# A helical minibinder against a DUF934 protein

A tyrosine projects from a helix of the target, a DUF934 domain-containing protein from Burkholderiales, in a site that mixes aromatic rings with arginines. The structures and binding effects described here all come from a model, and none is an experimental observation.

Target sequence: MPEASHPDHLIRAGRLQADDARLFTPEADGPADQTPPDEPGWLVTLATWKAAAATLRARRHPVGVQLPPDARLDELTGPDGELDRAALSFIAIEFPVYTDGRGYSLAQLLRRRYGWDGELRAVGDVMIDTIHYQARVGFDSFLVKPGHDPQRALAAFRTFSVHYQHTYPAPLAA

Starting binder: SEEEASRELFKFLEEVSPEIMALVKELMKHGDYSGFEREGRRQKRELQTADDDKMYELLAEMMSLLFKSKAAIRAV

Backbone model:
């Protein structure tokens, strides 16, 4: 088989692993503040986070939040203007097409202005060619898009990480 | 000169995000960025009314333009 399909598409902590995060989709006819069960592994949209923030902050298990590329980060912060590190298991940024530059600015806002020191995940149109650039602006996990070989993406990421780590260290957490 | 104005803009943006500007400089080595320079000059006027959010919008637009230029070269 010239194109090997690997079941695991998440590059995190230098290795491939399964994407066990589930994106919560509220029922279209239901209230906007619907939330997933209080279990590990849930990812909510920014719209759900905005609508249900108090409930989501009170959970025993934190949630991931997926940001669209036009996200306003003041919708993610709490009343004190700070990210609630305890309520957020990770932040994901969607790349609708690989040529979209907005996710790079969001990553830098999160790392530099908001001091986010947790996992920052690139999702959507994420592939071997983009992961190198995404890593350099603060992404530290990458969900490789369907139809692309995640093993080749990991191999390339490892090569880029060795060559660039001493030139572009990961953003320091405040 | 136009080169001097671009250099001054780049130094300002590098203070905002050295990481993005390192990518911008790398991508500029491989393409035609005349449209990028015109867009940067337009955006600089907006930055003179100055908030940080506009600076990050400009950085996003610069990255988009450079990636689209790179994609067009690859498509040929």
């Amino acid at each position: 088989m010239p194109e090997a399909s690997h079941p695991d598409h998440l590059i995190r902590a230098g290795r491939l692993q399964a994407d066990d995060a589930r994106l919560f989709t509220p029922e279209a006819d239901g209230p906007a503040d619907q939330t997933p069960p209080d279990e590990p592994g849930w990812l909510v949209t920014l719209a759900t986070w905005k609508a249900a923030a108090a409930t989501l902050r009170a959970r025993r298990h934190p949630v991931g939040v997926q940001l669209p590329p036009d996200a306003r980060l003041d919708e993610l912060t709490g009343p004190d203007g700070e990210l609630d590190r305890a309520a957020l298991s990770f932040i994901a940024i969607e790349f609708p097409v690989y040529t979209d530059g907005r996710g790079y600015s969001l990553a830098q806002l999160l790392r530099r202005r908001y001091g986010w020191d947790g996992e920052l995940r690139a999702v959507g149109d994420v592939m071997i060619d983009t992961i190198h650039y995404q890593a350099r602006v603060g992404f530290d996990s990458f969900l490789v898009k369907p139809g692309h070989d995640p093993q080749r993406a990991l191999a390339a990421f490892r090569t880029f990480s060795v060559h660039y780590q001493h030139t572009y260290p990961a953003p320091l957490a405040a | 000169s136009e080169e001097e104005a671009s250099r001054e803009l780049f130094k300002f943006l590098e203070e905002v995000s050295p990481e993005i500007m390192a990518l911008v400089k790398e991508l500029m080595k491989h393409g035609d960025y005349s449209g990028f320079e015109r867009e940067g000059r337009r955006q600089k006027r907006e930055l003179q009314t100055a908030d940080d959010d506009k600076m990050y919008e400009l950085l996003a637009e610069m990255m988009s333009l450079l990636f689209k230029s790179k994609a067009a070269i690859r498509a040929v």

The binder has 76 residues, so higher numbers always belong to the target. Lower numbers belong to the binder unless labelled otherwise. At the start, binder helix 1 runs past Arg112, Gln108 and Arg136, while helix 3 stretches from Arg113 to Tyr98 and Asp129. Both reach Tyr104 and that projecting tyrosine, Tyr133. Each candidate is built on the current lead, initially the starting binder, and compared with it.

## The two contact helices

What do L59F and K70N do on helix 3?

Prediction: The pair is predicted to be harmless but no improvement, so the current lead stays. Phe59 only grazes Ser105, as leucine did, and Asn70 gives up lysine's faint touch on Tyr133. A few contacts lapse elsewhere, but neither position appears to contribute much in this pose.

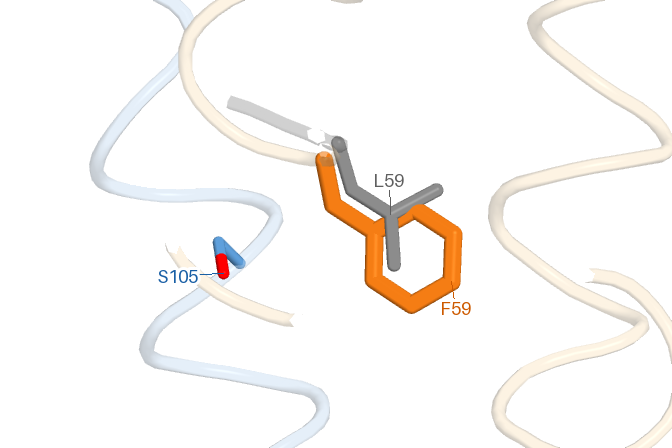
L59F beside Ser105, with the old side chain gray, the new one orange and target residues blue. Throughout, dashed lines are the polar contacts of just the one model drawn; some don't hold up in repeat predictions, and the text doesn't count them.

How does the binder fare with I20V on helix 1 and M63K on helix 3?

Prediction: It is far less likely to bind, by the model, and no reliable pose emerges. Ile20 rested against Tyr104 and Gln108, and Met63 against Gly101 and Tyr104. Shortening one and charging the other probably spoils the nonpolar cover over Tyr104, though their effects cannot be separated.

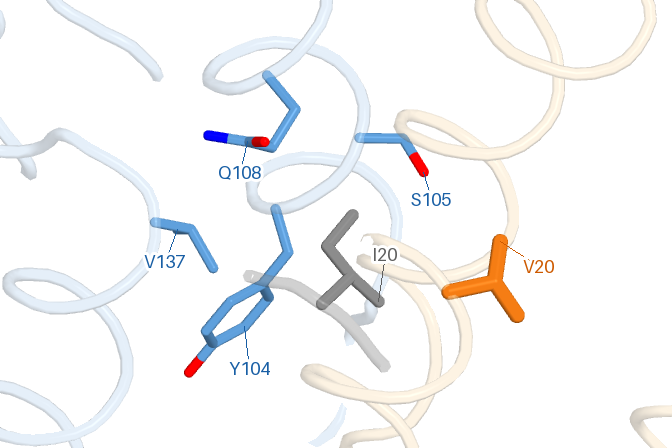
I20V overlaid on the earlier pose, near Tyr104, Ser105, Gln108 and Val137.

What follows from D53E and A60D, both on helix 3?

Prediction: The calculation strongly disfavors them and cannot place the binder with confidence. Asp53 formed a salt bridge with Arg113, while Ala60 sat against Arg102 and made a backbone hydrogen bond with Ser105. Glutamate keeps the charge at 53, so the likelier problem is a carboxylate forced into alanine's small space.

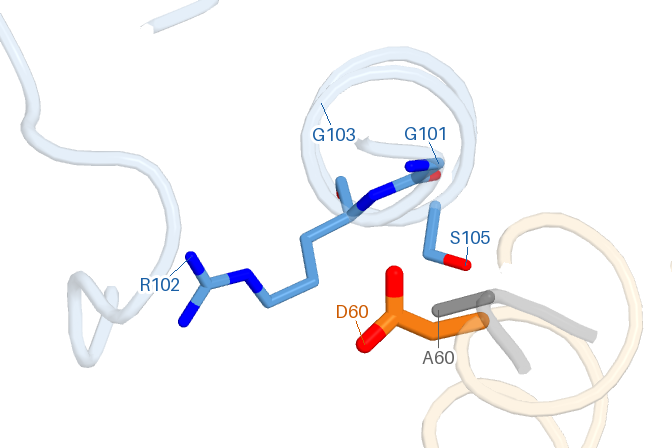
A60D with Gly101, Arg102, Gly103 and Ser105.

How do S17D and E26Q affect helix 1?

Prediction: They are expected to hurt. Ser17 hydrogen-bonded to Gln108, whereas Asp17 pairs with Arg136, the former partner of Glu26. Neutral Gln26 makes no lasting contact. Leu59 and Met63 gain packing, but Val16 and Pro18 leave Arg112, so the new salt bridge seems not to pay for the rearrangement.

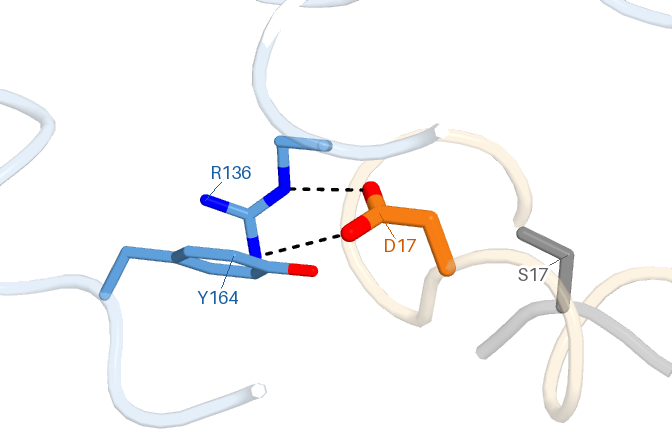
S17D near Arg136 and Tyr164, with the old binder overlaid on the new pose.

## Along helix 3

What happens with V24I on helix 1 and Y56L on helix 3?

Prediction: This candidate underperforms badly in silico. Position 24 is off the interface with either residue. Tyr56 lay across Ser105, Gln108 and Leu109, while leucine keeps only the Leu109 packing and the backbone hydrogen bond to Ser105. Losing the ring's broad surface is the likely cost.

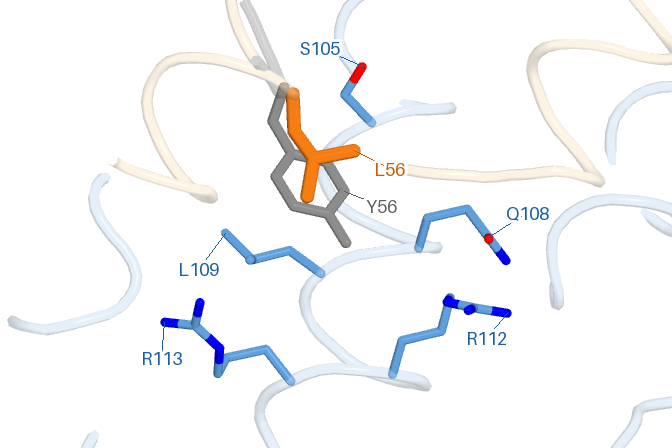
Y56L with Ser105, Gln108, Leu109, Arg112 and Arg113.

What about F67Y and R74M, toward the end of helix 3?

Prediction: Little change is expected, and neither mutation is kept. Phe67 contacted Thr99, Tyr104 and Tyr133, and tyrosine preserves similar aromatic packing, exchanging Tyr104 for Tyr98. Met74 drops the salt bridge that arginine made with Asp129, which suggests that this peripheral ion pair is dispensable.

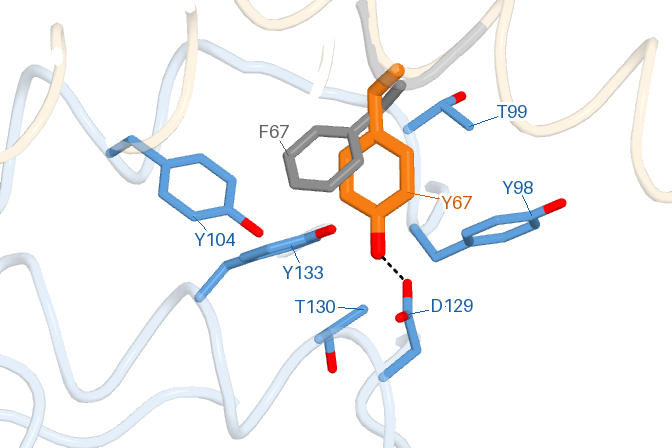
F67Y among Tyr98, Thr99, Tyr104, Asp129, Thr130 and Tyr133.

How does D53E perform when paired with A60S?

Prediction: The combination is predicted to be harmful. The longer Glu53 abandons Arg113 for packing on Leu109 and a hydrogen bond to Tyr114. Ser60 retains alanine's contacts and adds a hydrogen bond to Ser105, while Ile20 loses Tyr104. Extra hydrogen bonds evidently do not guarantee a gain, and the change at 53 may be the cost.

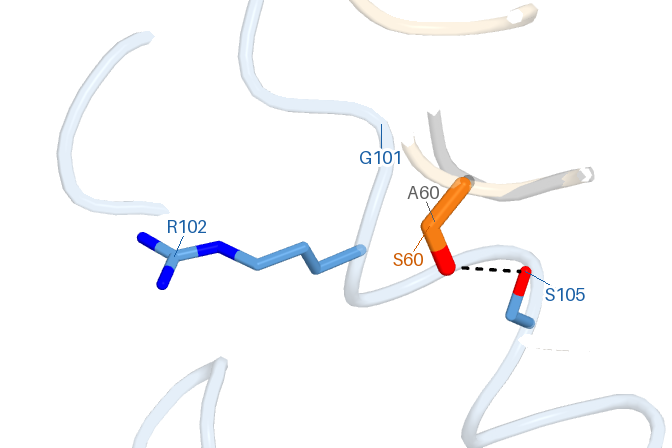
A60S beside Gly101, Arg102 and Ser105.

What is the effect of E57K and I73M on helix 3?

Prediction: The calculation strongly favors this candidate, which becomes the current lead with both mutations. Neither position holds a target contact before or after. Elsewhere, Glu26 gains a hydrogen bond to His132, and Asp53 trades Arg113 for Tyr114. The contacts do not explain so large a gain, and an indirect effect on the helix or its placement is only a possibility.

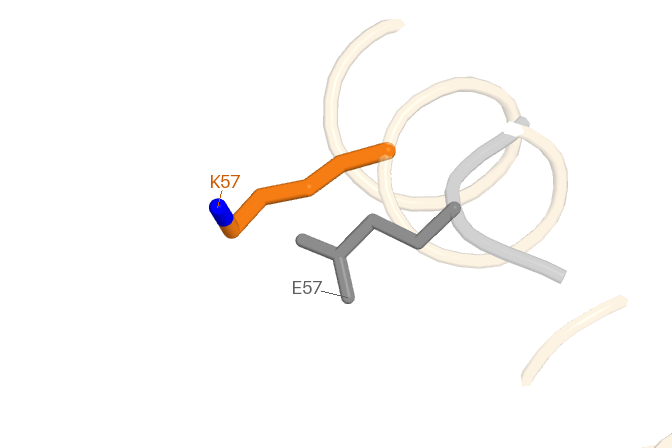
E57K, with no target residue near enough to be drawn.

What does Y56L do on this background, together with S69A?

Prediction: Binding becomes much less likely, by the model, with no dependable pose. Ser69 had no lasting target contact, whereas Tyr56 spanned Gln108, Leu109 and Arg113. Y56L has now fared poorly with two different partners, strengthening the inference that leucine cannot replace this ring.

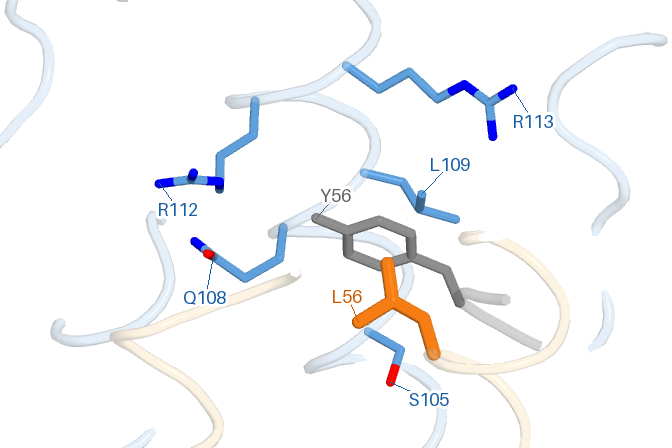
Y56L in the setting of Ser105, Gln108, Leu109, Arg112 and Arg113.

## Around the target's Tyr133

How do E26K and L27V on helix 1 change the picture?

Prediction: They are expected to help, and both are carried into the current lead. Glu26 engaged His132 and Arg136, and Leu27 touched Tyr133, but neither replacement holds a target contact. The binder shifts, so that Ser17 and Glu19 release Gln108, Ala5 meets Arg112, and Phe12 settles on Arg136 and Val137. Removing the old contacts may allow a better fit for helix 1, though neither mutation can be credited alone.

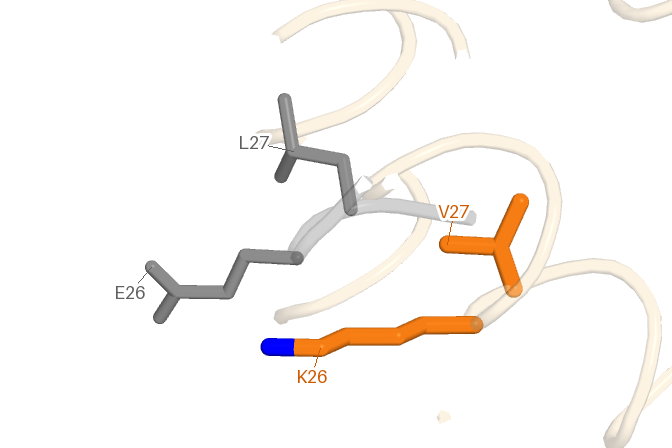
E26K and L27V, with the old binder overlaid on the new pose and no target residue close enough to show.

Where do F12M on helix 1 and F67D on helix 3 take the design?

Prediction: It falls far behind in silico, and its pose is uncertain. Phe12 covered Tyr133, Arg136, Val137 and Leu172. Phe67 sat among Tyr98, Thr99, Asp129, Thr130 and Tyr133. Both rings flanking Tyr133 are removed at once, and an aspartate would bring negative charge near Asp129, so either mutation could be costly.

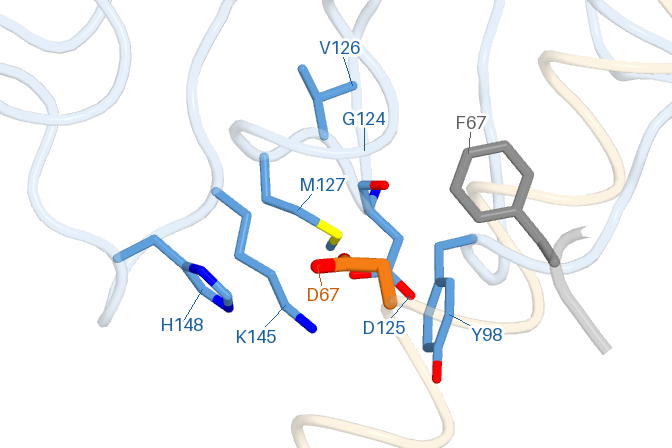
F67D overlaid on the earlier pose, with target residues including Tyr98, Asp125, Met127 and Lys145.

What comes of D52G and A60S on helix 3?

Prediction: The calculation is essentially indifferent, and the current lead is retained. Asp52 only brushed Arg113, so glycine has little to lose. Ser60 exchanges alanine's packing on Arg102 for hydrogen bonds with Ser105. A small polar residue appears acceptable here, which points further toward D53E in the earlier pairing, although the background differs.

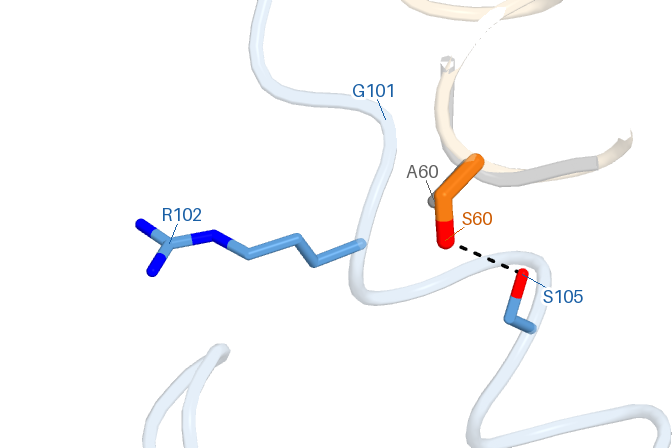
A60S next to Gly101, Arg102 and Ser105.

How does helix 3 respond to L66F and F67W?

Prediction: These mutations are expected to hurt severely. Phe66 meets Tyr133 as leucine did, and Trp67 keeps phenylalanine's partners while adding a hydrogen bond to Tyr104. Ala71 loses Tyr98. The contacts alone do not account for the drop, but two enlarged neighbors may crowd the helix against the target.

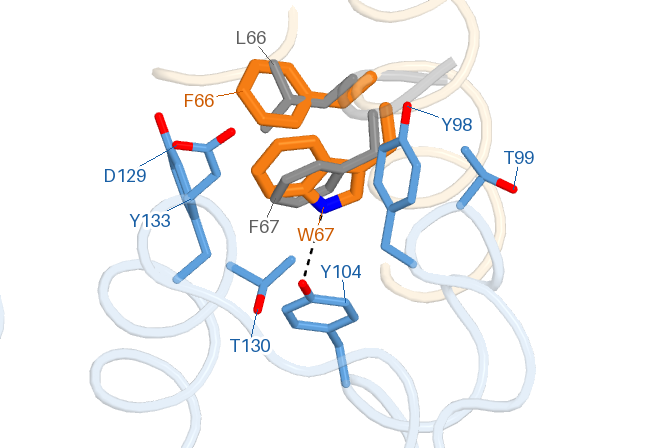
F67W and L66F with Tyr98, Thr99, Tyr104, Asp129, Thr130 and Tyr133.

## The ends of the site

What do S1L, in the opening loop, and L9A, on helix 1, bring?

Prediction: The model disfavors them. Leu1 loses serine's slight contact with Arg112. Leu9 skimmed Gln108 and Leu172, while alanine reaches only Gln108. A new salt bridge from Lys70 to Asp129 does not offset the loss. Leu9 may help fill the interface edge, but such faint contacts leave the cause unclear.

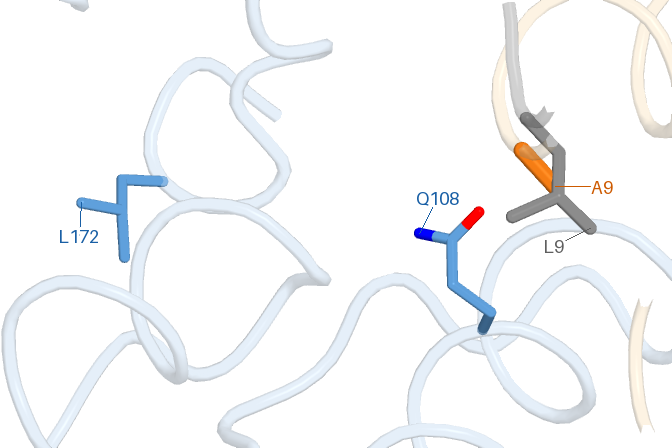
L9A near Gln108 and Leu172.

What is the result of E8D on helix 1 with R74E on helix 3?

Prediction: The pair is predicted to be very harmful. Asp8 loses glutamate's light contact with Leu172 and Ala173, and Glu74 puts a negative charge beside Asp129 where arginine formed a salt bridge. The binder shifts, pulling Ala5 off Arg112 and Phe12 off Arg136 and Val137. Since neutral methionine was tolerated at 74, repulsion is a likelier cause than the missing bridge.

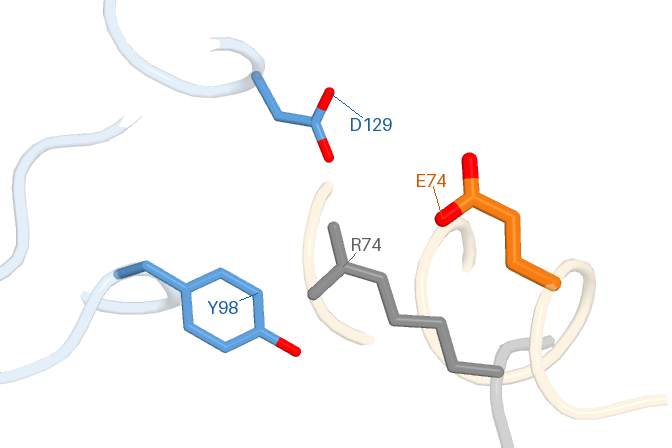
R74E beside Tyr98 and Asp129.

How do Y56Q and L66E play out on helix 3?

Prediction: This candidate is far less likely to bind, by the model, which finds no convincing pose. Glutamine lacks the flat surface that Tyr56 laid over Gln108, Leu109 and Arg113. Glu66 introduces charge where leucine packed against Tyr133. Both changes plausibly weaken nonpolar packing.

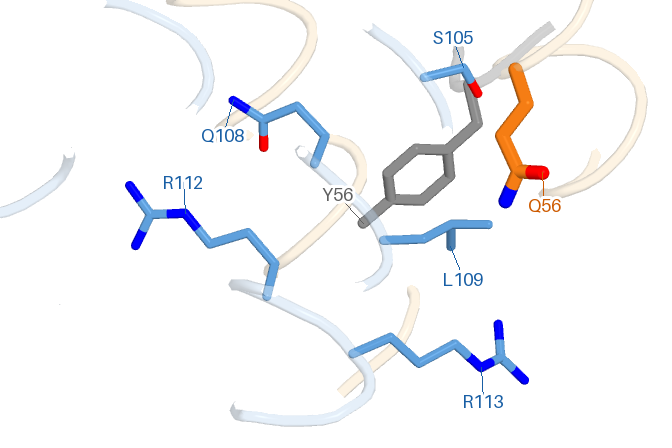
Y56Q with Ser105, Gln108, Leu109, Arg112 and Arg113.

What do F12I on helix 1 and Y56K on helix 3 yield?

Prediction: They underperform heavily in silico, leaving the pose unresolved. Branched isoleucine may not reproduce the spread of Phe12 from Tyr133 to Leu172. Lysine removes the Tyr56 ring and would put positive charge near Arg113. Either could account for the result.

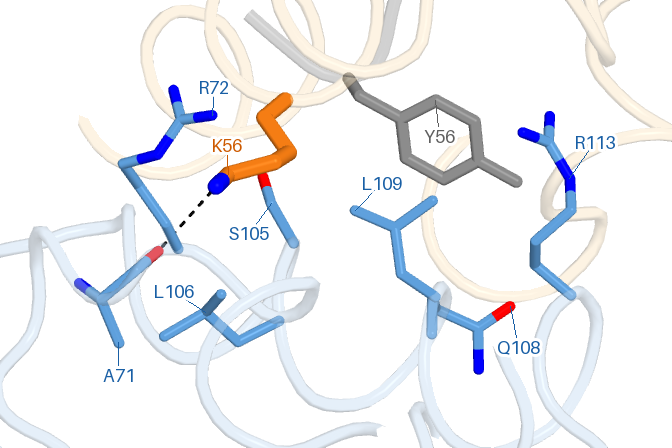
Y56K with target residues including Arg72, Ser105, Gln108, Leu109 and Arg113.

## What this target wants from a binder

The best design carries E26K, L27V, E57K and I73M. It is strongly favored over the start by the calculation, and its interface is modelled with confidence, although none of these four residues holds a steady target contact.

Final binder: SEEEASRELFKFLEEVSPEIMALVKKVMKHGDYSGFEREGRRQKRELQTADDDKMYKLLAEMMSLLFKSKAAMRAV

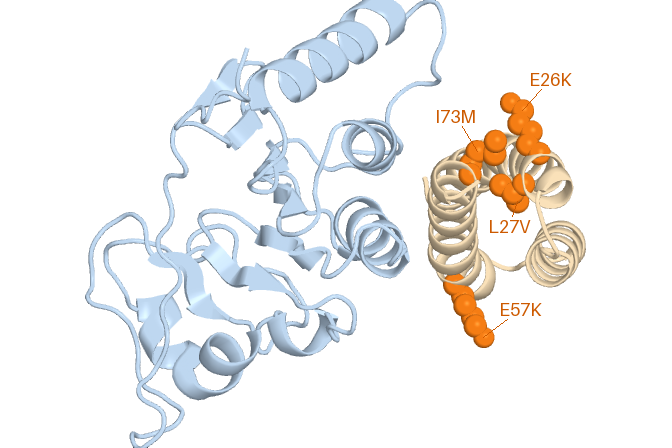
The final complex, with the target pale blue, the binder pale orange and side chains changed from the start as orange spheres.

The predictions favor aromatic rings at binder positions 12, 56 and 67. Phe12 covers the patch around Val137, Tyr56 lies across Gln108, Leu109 and Arg113, and Phe67 fits between Tyr98 and Tyr133, where tyrosine also seemed acceptable in the starting pose. Nonpolar Leu59, Met63 and Leu66 complete the packing over Tyr104 and Tyr133. Position 60 suits a small residue, alanine or serine. At the rim, Glu15 pairs with Arg136, Asp53 with Arg113 and Arg74 with Asp129, though that last bridge appears optional.

The predictions argue against removing those rings, placing charge at 60, 63, 66 or 67, enlarging 66 and 67 together, lengthening Asp53, or setting an acid at 74. Because the mutations came in pairs, each of these preferences remains an inference.